Side-chain replacements in a minibinder against Meso_3232

The target was the UPF0235 protein Meso_3232, from Alphaproteobacteria.

Target sequence: MPPSSWSRRSKNGIEIFVRLTPKSSSDAIEGVTEGPDGQAFLKARVRAIPEAGKANEALERLLASALGVPRRDVAVSSGAASRRKTVSITGDAAPLIASLDTIAEKRQGGGASAET

Starting binder sequence: SNMTYDEIIAALDVKVRALHEHRFSPEEIRAIAQQAINITVDALQSGEIDEDDYDWIIDFLRKLERKKLREAQ

In silico complex, binder last:
């Protein structure tokens, strides 16, 4: 999947398309998946139950930590009620996309350790 | 087939945002939540979302409804 199919440049950074799995044993980025319409998504899992935005907050923290950006620079901008979301990330788009591609590639095969 | 996935998500976002940005009576909160649930039911029936998406969205909407009803007191 090309980077542009699950991410795009925005005015102040990038937007990424995320599919969130709730009620998991851990908070983790799991790689890229494709929906029925061919849209690619970054898969993520969180421990949080989708209660009053708790899952959204957990996703925002997970992505901020994984990318090394301030929490305030990461926000769910669309799909608050849906497990398929758009997340806005403020910052320099090229480094952000490169970091995301690296994180997603390591997870795609299921074999490589993430950051630790 | 009436609404695309993106239109469904935009419509749900409108309802969720309204509940956060405005003070509504309990009856209005229930009505707005029901409108969002109806959108979600229609999306499942049209095939635009699957059962896992449906379950997620319904659970979110019911919890949001309960939270807003408590705050209206």
């Amino acid at each position: 999947m090309p980077p542009s199919s699950w991410s795009r440049r925005s005015k102040n950074g990038i937007e990424i398309f995320v599919r969130l799995t709730p009620k998991s044993s851990s908070d983790a980025i799991e790689g890229v998946t494709e929906g029925p319409d061919g849209q690619a998504f970054l898969k993520a899992r969180v421990r949080a139950i989708p209660e009053a935005g708790k899952a959204n907050e957990a996703l925002e923290r997970l992505l901020a930590s994984a990318l090394g950006v301030p929490r305030r620079d990461v926000a769910v901008s669309s799909g608050a009620a849906s497990r398929r979301k758009t997340v806005s990330i403020t910052g320099d788009a090229a480094p952000l996309i490169a970091s995301l591609d690296t994180i997603a590639e390591k997870r795609q095969g299921g074999g490589a350790s993430a950051e630790t | 087939s009436n609404m695309t996935y993106d239109e469904i998500i935009a419509a749900l976002d409108v309802k969720v945002r309204a509940l956060h940005e405005h003070r509504f009576s309990p009856e209005e909160i229930r009505a707005i939540a029901q409108q969002a649930i109806n959108i979600t039911v229609d999306a499942l029936q049209s095939g635009e979302i699957d059962e896992d998406d449906y379950d997620w969205i319904i659970d979110f909407l019911r919890k949001l409804e309960r939270k807003k009803l408590r705050e209206a007191q």

All structures and effects on binding were computational predictions, and none was measured.

With p.Asp52Trp, the binder was expected to bind less tightly than the starting design, which served as the current lead. Asp52, in binder helix 3, had only grazed target Arg83, and the mutant could not be placed reliably on the target. So faint a contact did not explain the loss.

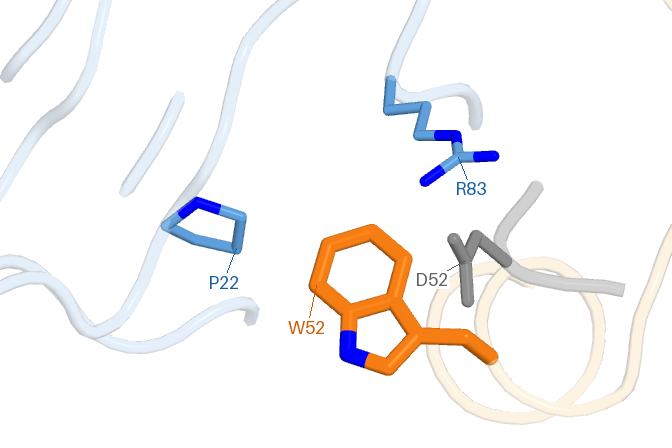
Replacement p.Asp52Trp near target Pro22 and Arg83, with the old side chain gray, the new one orange and target residues blue. Here and below, any dashes link polar atoms that lie close in one sampled model; a bond that most other predictions lack is treated as absent in the text.

When p.Ile57Lys + p.Phe60Tyr was made, the binder was predicted to bind worse. In helix 3, Ile57 had rested against target Ser82, and Phe60 against target Ala80 and Ala81. The mutant had no dependable bound model. Adding a charge and a hydroxyl may have disturbed this packing, but neither replacement could be blamed alone.

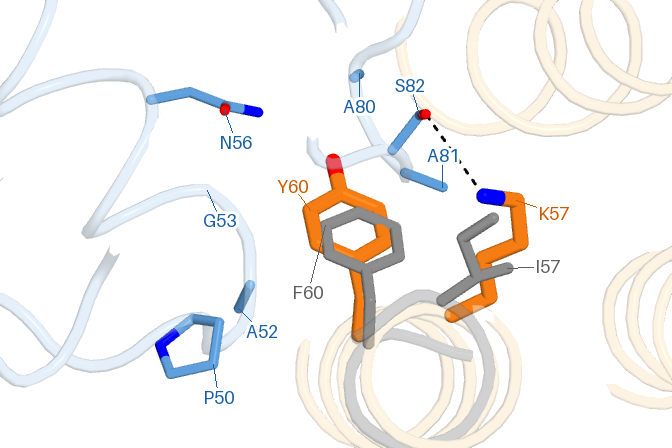
Replacements p.Ile57Lys + p.Phe60Tyr near target Ala80, Ala81 and Ser82.

With p.Ile49Glu installed, the design was modelled as an inferior binder. Ile49, in a binder loop, had made only glancing contact with target Arg84. A glutamate near an arginine might seem attractive, but no trustworthy complex emerged to support a salt bridge, and the cause remained unclear.

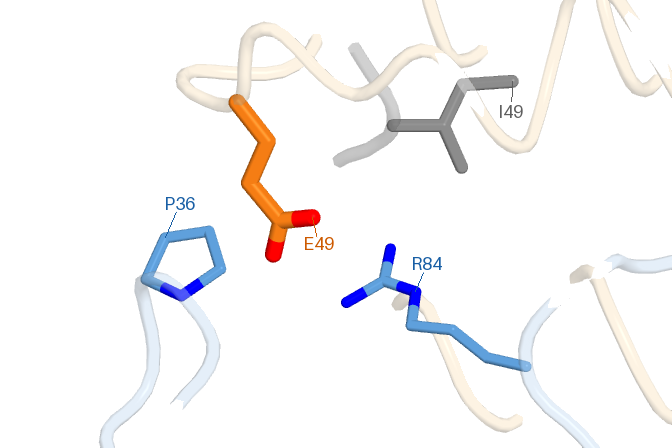
Replacement p.Ile49Glu overlaid on the current lead's pose, with target Pro36 and Arg84.

The computed annotation for p.Asp53Tyr was affinity-reducing. Asp53, in helix 3, had lain against target Arg83 and formed salt bridges with both it and Arg84. The mutant's placement was uncertain, plausibly because a neutral ring could not supply the charge that paired with these arginines.

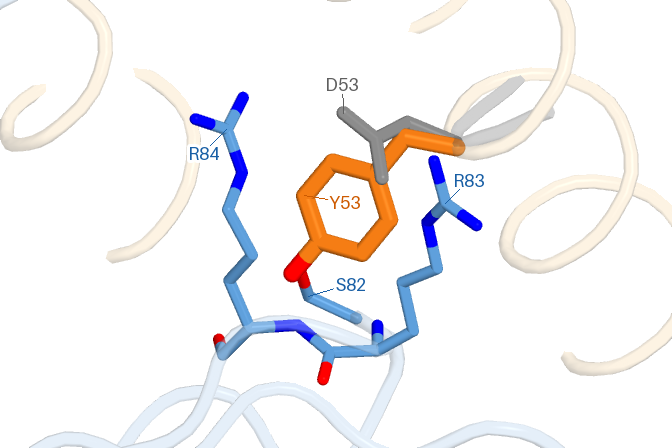
Replacement p.Asp53Tyr overlaid on the current lead's pose, with target Ser82, Arg83 and Arg84.

Once p.Asp53Trp was in the sequence, predicted affinity was lower. Tryptophan can stack against arginine, yet no convincing bound arrangement appeared. A larger aromatic surface was apparently no substitute for the salt bridges.

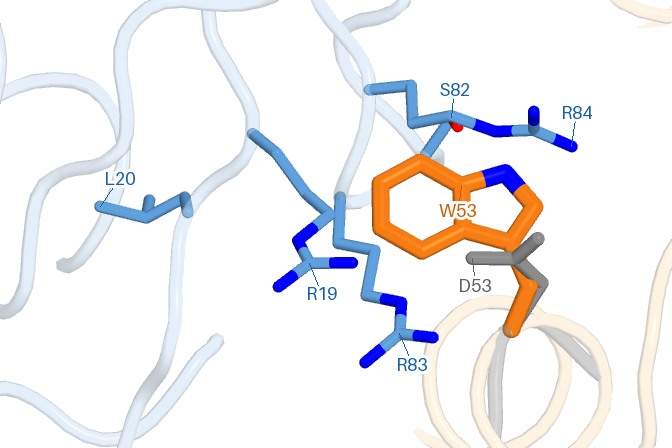
Replacement p.Asp53Trp overlaid on the current lead's pose, with target Arg19, Arg83 and Arg84.

The p.Trp56Met mutant showed poorer predicted binding. Trp56, in helix 3, had nestled against target Leu20, Thr21, Pro22, Ser82 and Arg83 while hydrogen bonding to the backbone of Ala81. Methionine left the binding geometry unresolved, suggesting that a flexible chain covered this patch less well than a flat ring.

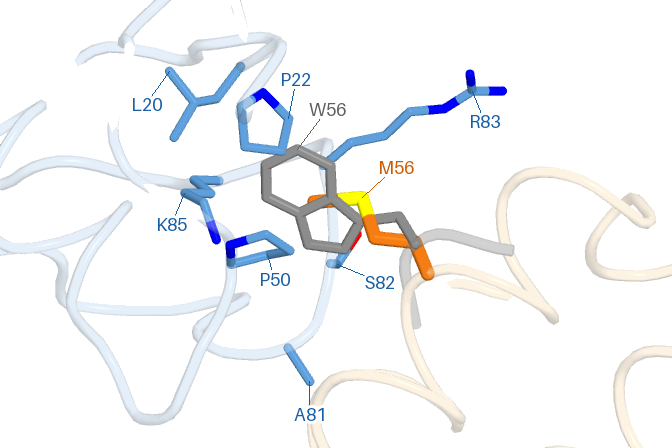
Replacement p.Trp56Met among target Leu20, Pro22, Ala81 and Arg83.

With p.Asp53Asn + p.Trp56Glu, the binder was expected to bind less tightly. The pair removed both the charge facing target Arg83 and Arg84 and the ring beside target Pro22. No reliable complex was obtained, and this mutant alone could not separate the two effects.

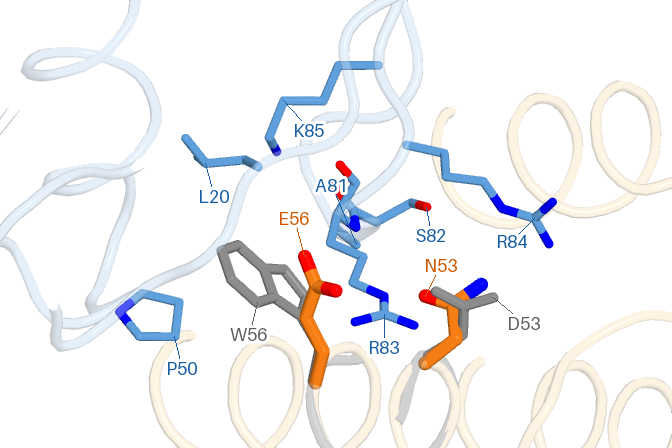
Replacements p.Asp53Asn + p.Trp56Glu overlaid on the current lead's pose, with target Leu20, Arg83 and Arg84.

When p.Trp56Glu was made by itself, the binder was again predicted to bind worse, with no well-defined placement. This replacement was therefore harmful even with binder Asp53 intact. Although target Arg83 lay nearby, a negative charge seemingly could not make up for the lost ring.

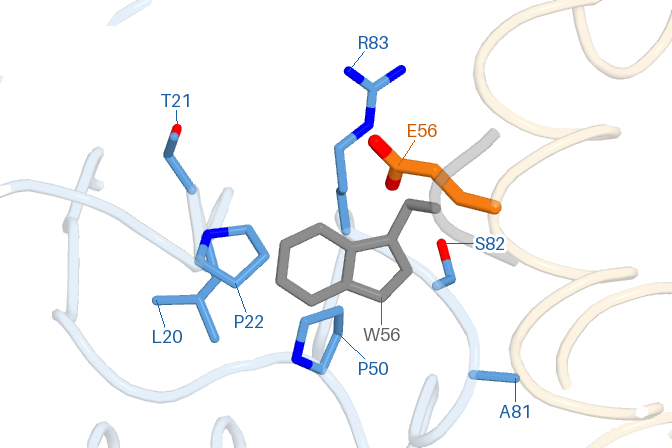
Replacement p.Trp56Glu among target Leu20, Thr21, Pro22 and Arg83.

With p.Asp53Thr installed, the design was modelled as an inferior binder. Its position on the target was doubtful. Because threonine is small and polar but neutral, bulk alone seemed unlikely to explain the losses at this site, which all removed the charge facing the target arginines.

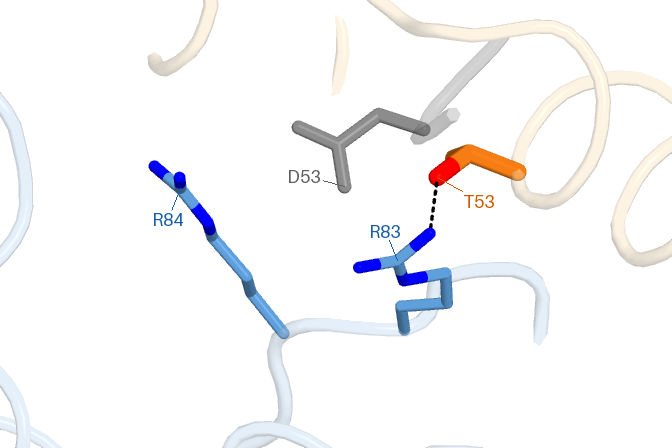
Replacement p.Asp53Thr beside target Arg83 and Arg84.

The computed annotation for p.Glu48Asp was affinity-reducing. Binder loop residue Glu48 had scarcely reached target Arg84. Aspartate kept the charge on a shorter side chain, yet gave no credible bound model, a result the contacts did not explain.

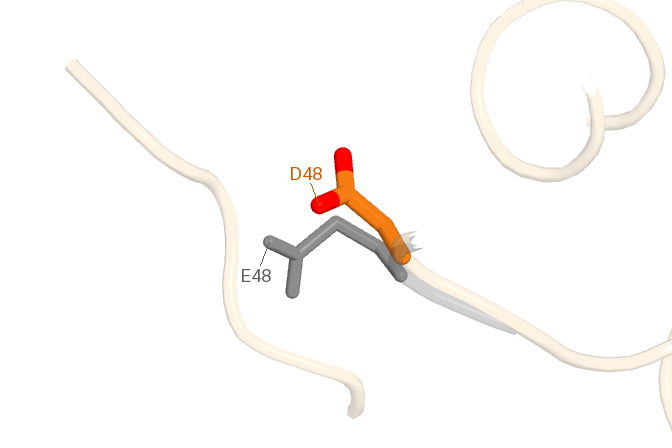
Replacement p.Glu48Asp overlaid on the current lead's pose, with no target residue close enough to draw.

Once p.Ile9Tyr was in the sequence, predicted affinity was lower. Ile9, in helix 1, had brushed target Ser78, Gly79 and Ser82. Tyrosine may have been too large for that space, although without a dependable structure crowding remained a guess.

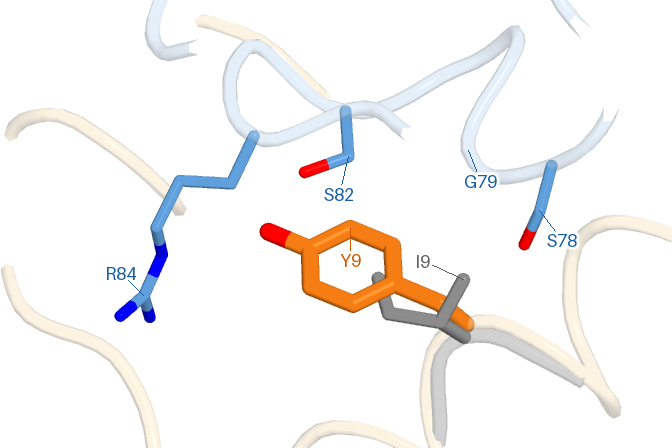
Replacement p.Ile9Tyr overlaid on the current lead's pose, with target Ser78, Gly79 and Ser82.

The p.Asp52Ser mutant showed essentially unchanged predicted binding. Serine skimmed target Arg83 just as aspartate had. Elsewhere, binder Ile57 gained contact with target Ala81, while binder Lys67 lost contact with target Ala52. The charge at binder position 52 thus seemed dispensable, and tryptophan's size or hydrophobicity became the likelier reason for its loss. The starting design remained the current lead.

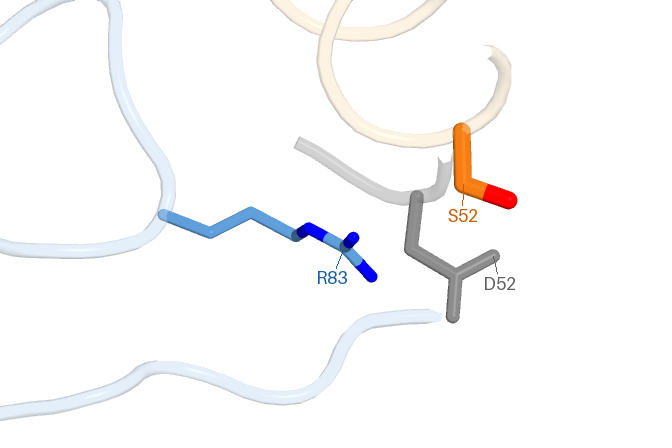
Replacement p.Asp52Ser beside target Arg83.

With p.Trp56Tyr, the binder was expected to bind more tightly. Tyrosine kept the contacts with target Pro22, Ser82 and Arg83. It gave up target Leu20, Thr21 and the backbone hydrogen bond, and instead lay against target Pro50 and Ala81. Binder Ile57 also settled against Ala81. Aromatic rings pair well with prolines, so reaching both may explain why tyrosine helped where methionine and glutamate had not. This mutant became the current lead.

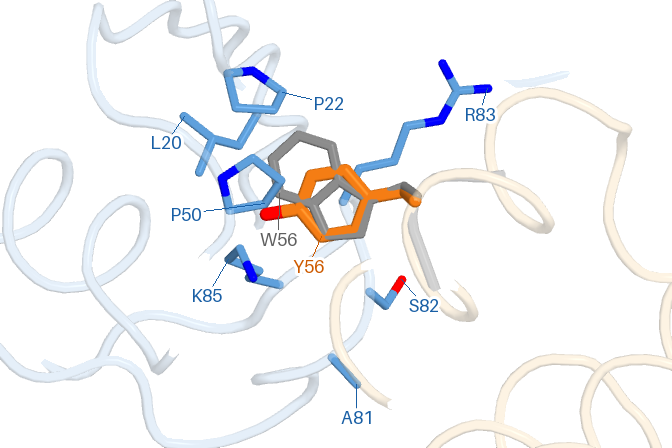
Replacement p.Trp56Tyr among target Pro22, Pro50, Ala81 and Arg83.

When p.Asp53Gln was made in that lead, the binder was predicted to bind far worse. Asp53 had still bridged target Arg83 and Arg84, and the mutant could not be positioned with confidence. Glutamine can form hydrogen bonds but is neutral, which again pointed to a need for the carboxylate.

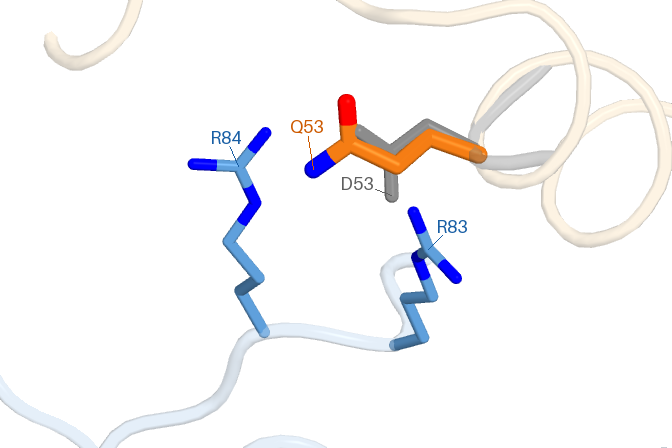
Replacement p.Asp53Gln overlaid on the current lead's pose, with target Arg83 and Arg84.

With p.Arg17Ser installed, the design was modelled as a roughly equivalent binder. Arg17, in helix 1, had lightly touched target Ser77, and serine made no lasting contact. There was apparently little to lose here, and the replacement was not carried forward.

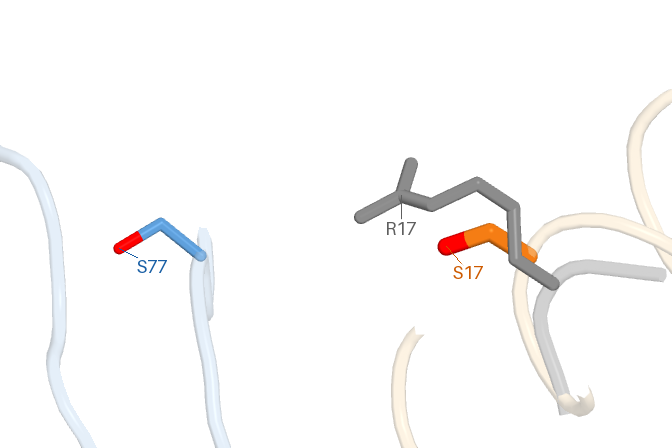
Replacement p.Arg17Ser near target Ser77.

The computed annotation for p.Ile57Thr was affinity-enhancing. Where isoleucine had simply leaned on target Ala81, threonine formed a hydrogen bond to its backbone. Threonine shares isoleucine's branching but carries a hydroxyl, so it probably satisfied a polar backbone group while still fitting the space. It joined Tyr56 in the current lead.

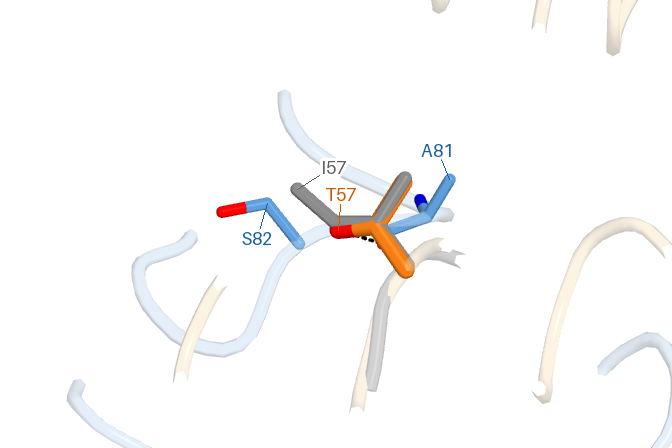
Replacement p.Ile57Thr beside target Ala81 and Ser82.

Once p.Tyr56Ile was in the sequence, predicted affinity was far lower. The tyrosine had spanned target Pro22, Pro50, Ala81, Ser82 and Arg83, whereas isoleucine yielded no reliable complex. Together with the methionine and glutamate mutants, this suggested that the site needed an aromatic ring, and that hydrophobicity was not enough. The current lead kept Tyr56.

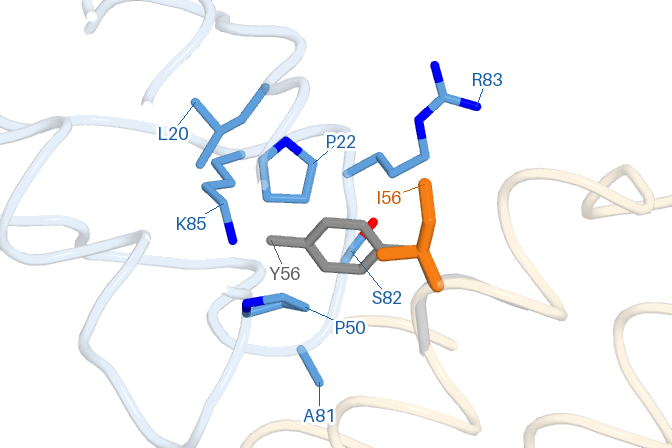
Replacement p.Tyr56Ile overlaid on the current lead's pose, with target Pro22, Pro50 and Arg83.

The p.Asp59Glu + p.Lys63Gly mutant showed far better predicted binding. In helix 3, Asp59 had hardly reached target Pro50, but the longer glutamate lay against target Pro50 and Glu51 and formed a salt bridge with Lys23. Binder Lys63 had rested on target Glu51, while glycine only grazed Glu51 and Ala52. Nearby, binder Phe60 gained a backbone-to-backbone hydrogen bond with target Ala52 and contact with target Gly53, and binder Arg66 formed a salt bridge with target Glu51. Removing the lysine side chain may have let this target loop approach the helix, but neither replacement was tested alone. Both were kept.

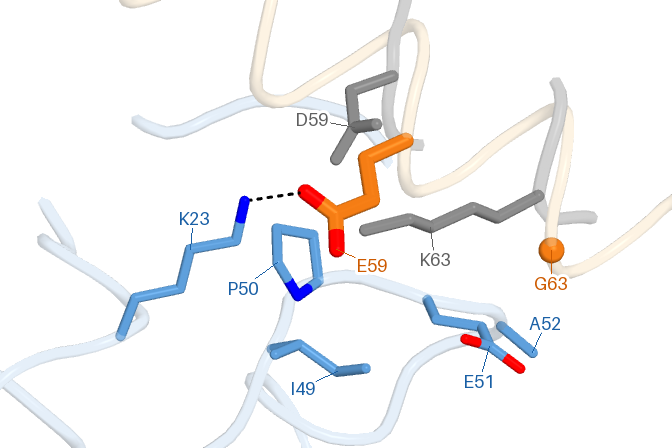
Replacements p.Asp59Glu + p.Lys63Gly near target Lys23, Pro50, Glu51 and Ala52.

The best design overall carried p.Trp56Tyr + p.Ile57Thr + p.Asp59Glu + p.Lys63Gly. It was predicted to bind far better than the start, and its interface was modelled with confidence.

Final binder sequence: SNMTYDEIIAALDVKVRALHEHRFSPEEIRAIAQQAINITVDALQSGEIDEDDYDYTIEFLRGLERKKLREAQ

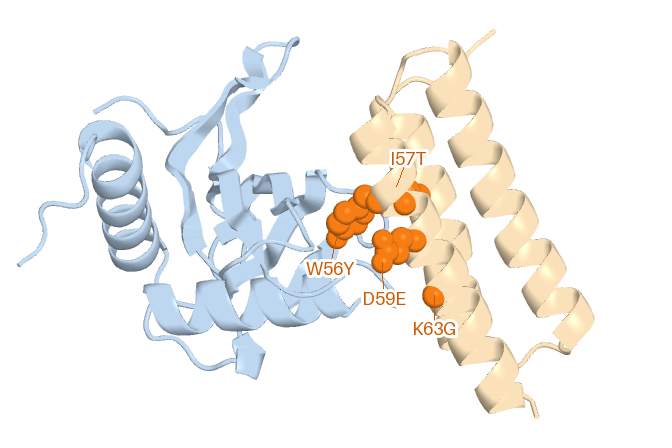
The whole final complex, with the target pale blue, the binder pale orange and side chains that differ from the start as orange spheres.

Taken together, the predictions favored a binder whose helix 3 met the target's loops with rings and complementary charges. They favored aspartate at binder position 53 facing target Arg83, an aromatic residue at 56, preferably tyrosine, against target Pro22 and Pro50, and threonine at 57 for the backbone of target Ala81. In the final model, Tyr56 also hydrogen bonded to target Lys85. Binder Glu59 and Gly63 were favored as a pair, with binder Phe60 and Arg66 helping to engage the target loop from Pro50 to Gly53. Further support came from binder residues that were never varied: Tyr5 hydrogen bonded to target Ser82 and Arg84, Asp13 to target Ser78 and Gly79, and Asp50 paired with target Arg83.

The predictions disfavored neutral residues at binder position 53, nonaromatic residues at 56, large rings at 9 and 52, and the combination of Lys57 and Tyr60. They also favored leaving binder Glu48 and Ile49 as they were, even though both had made little contact with the target.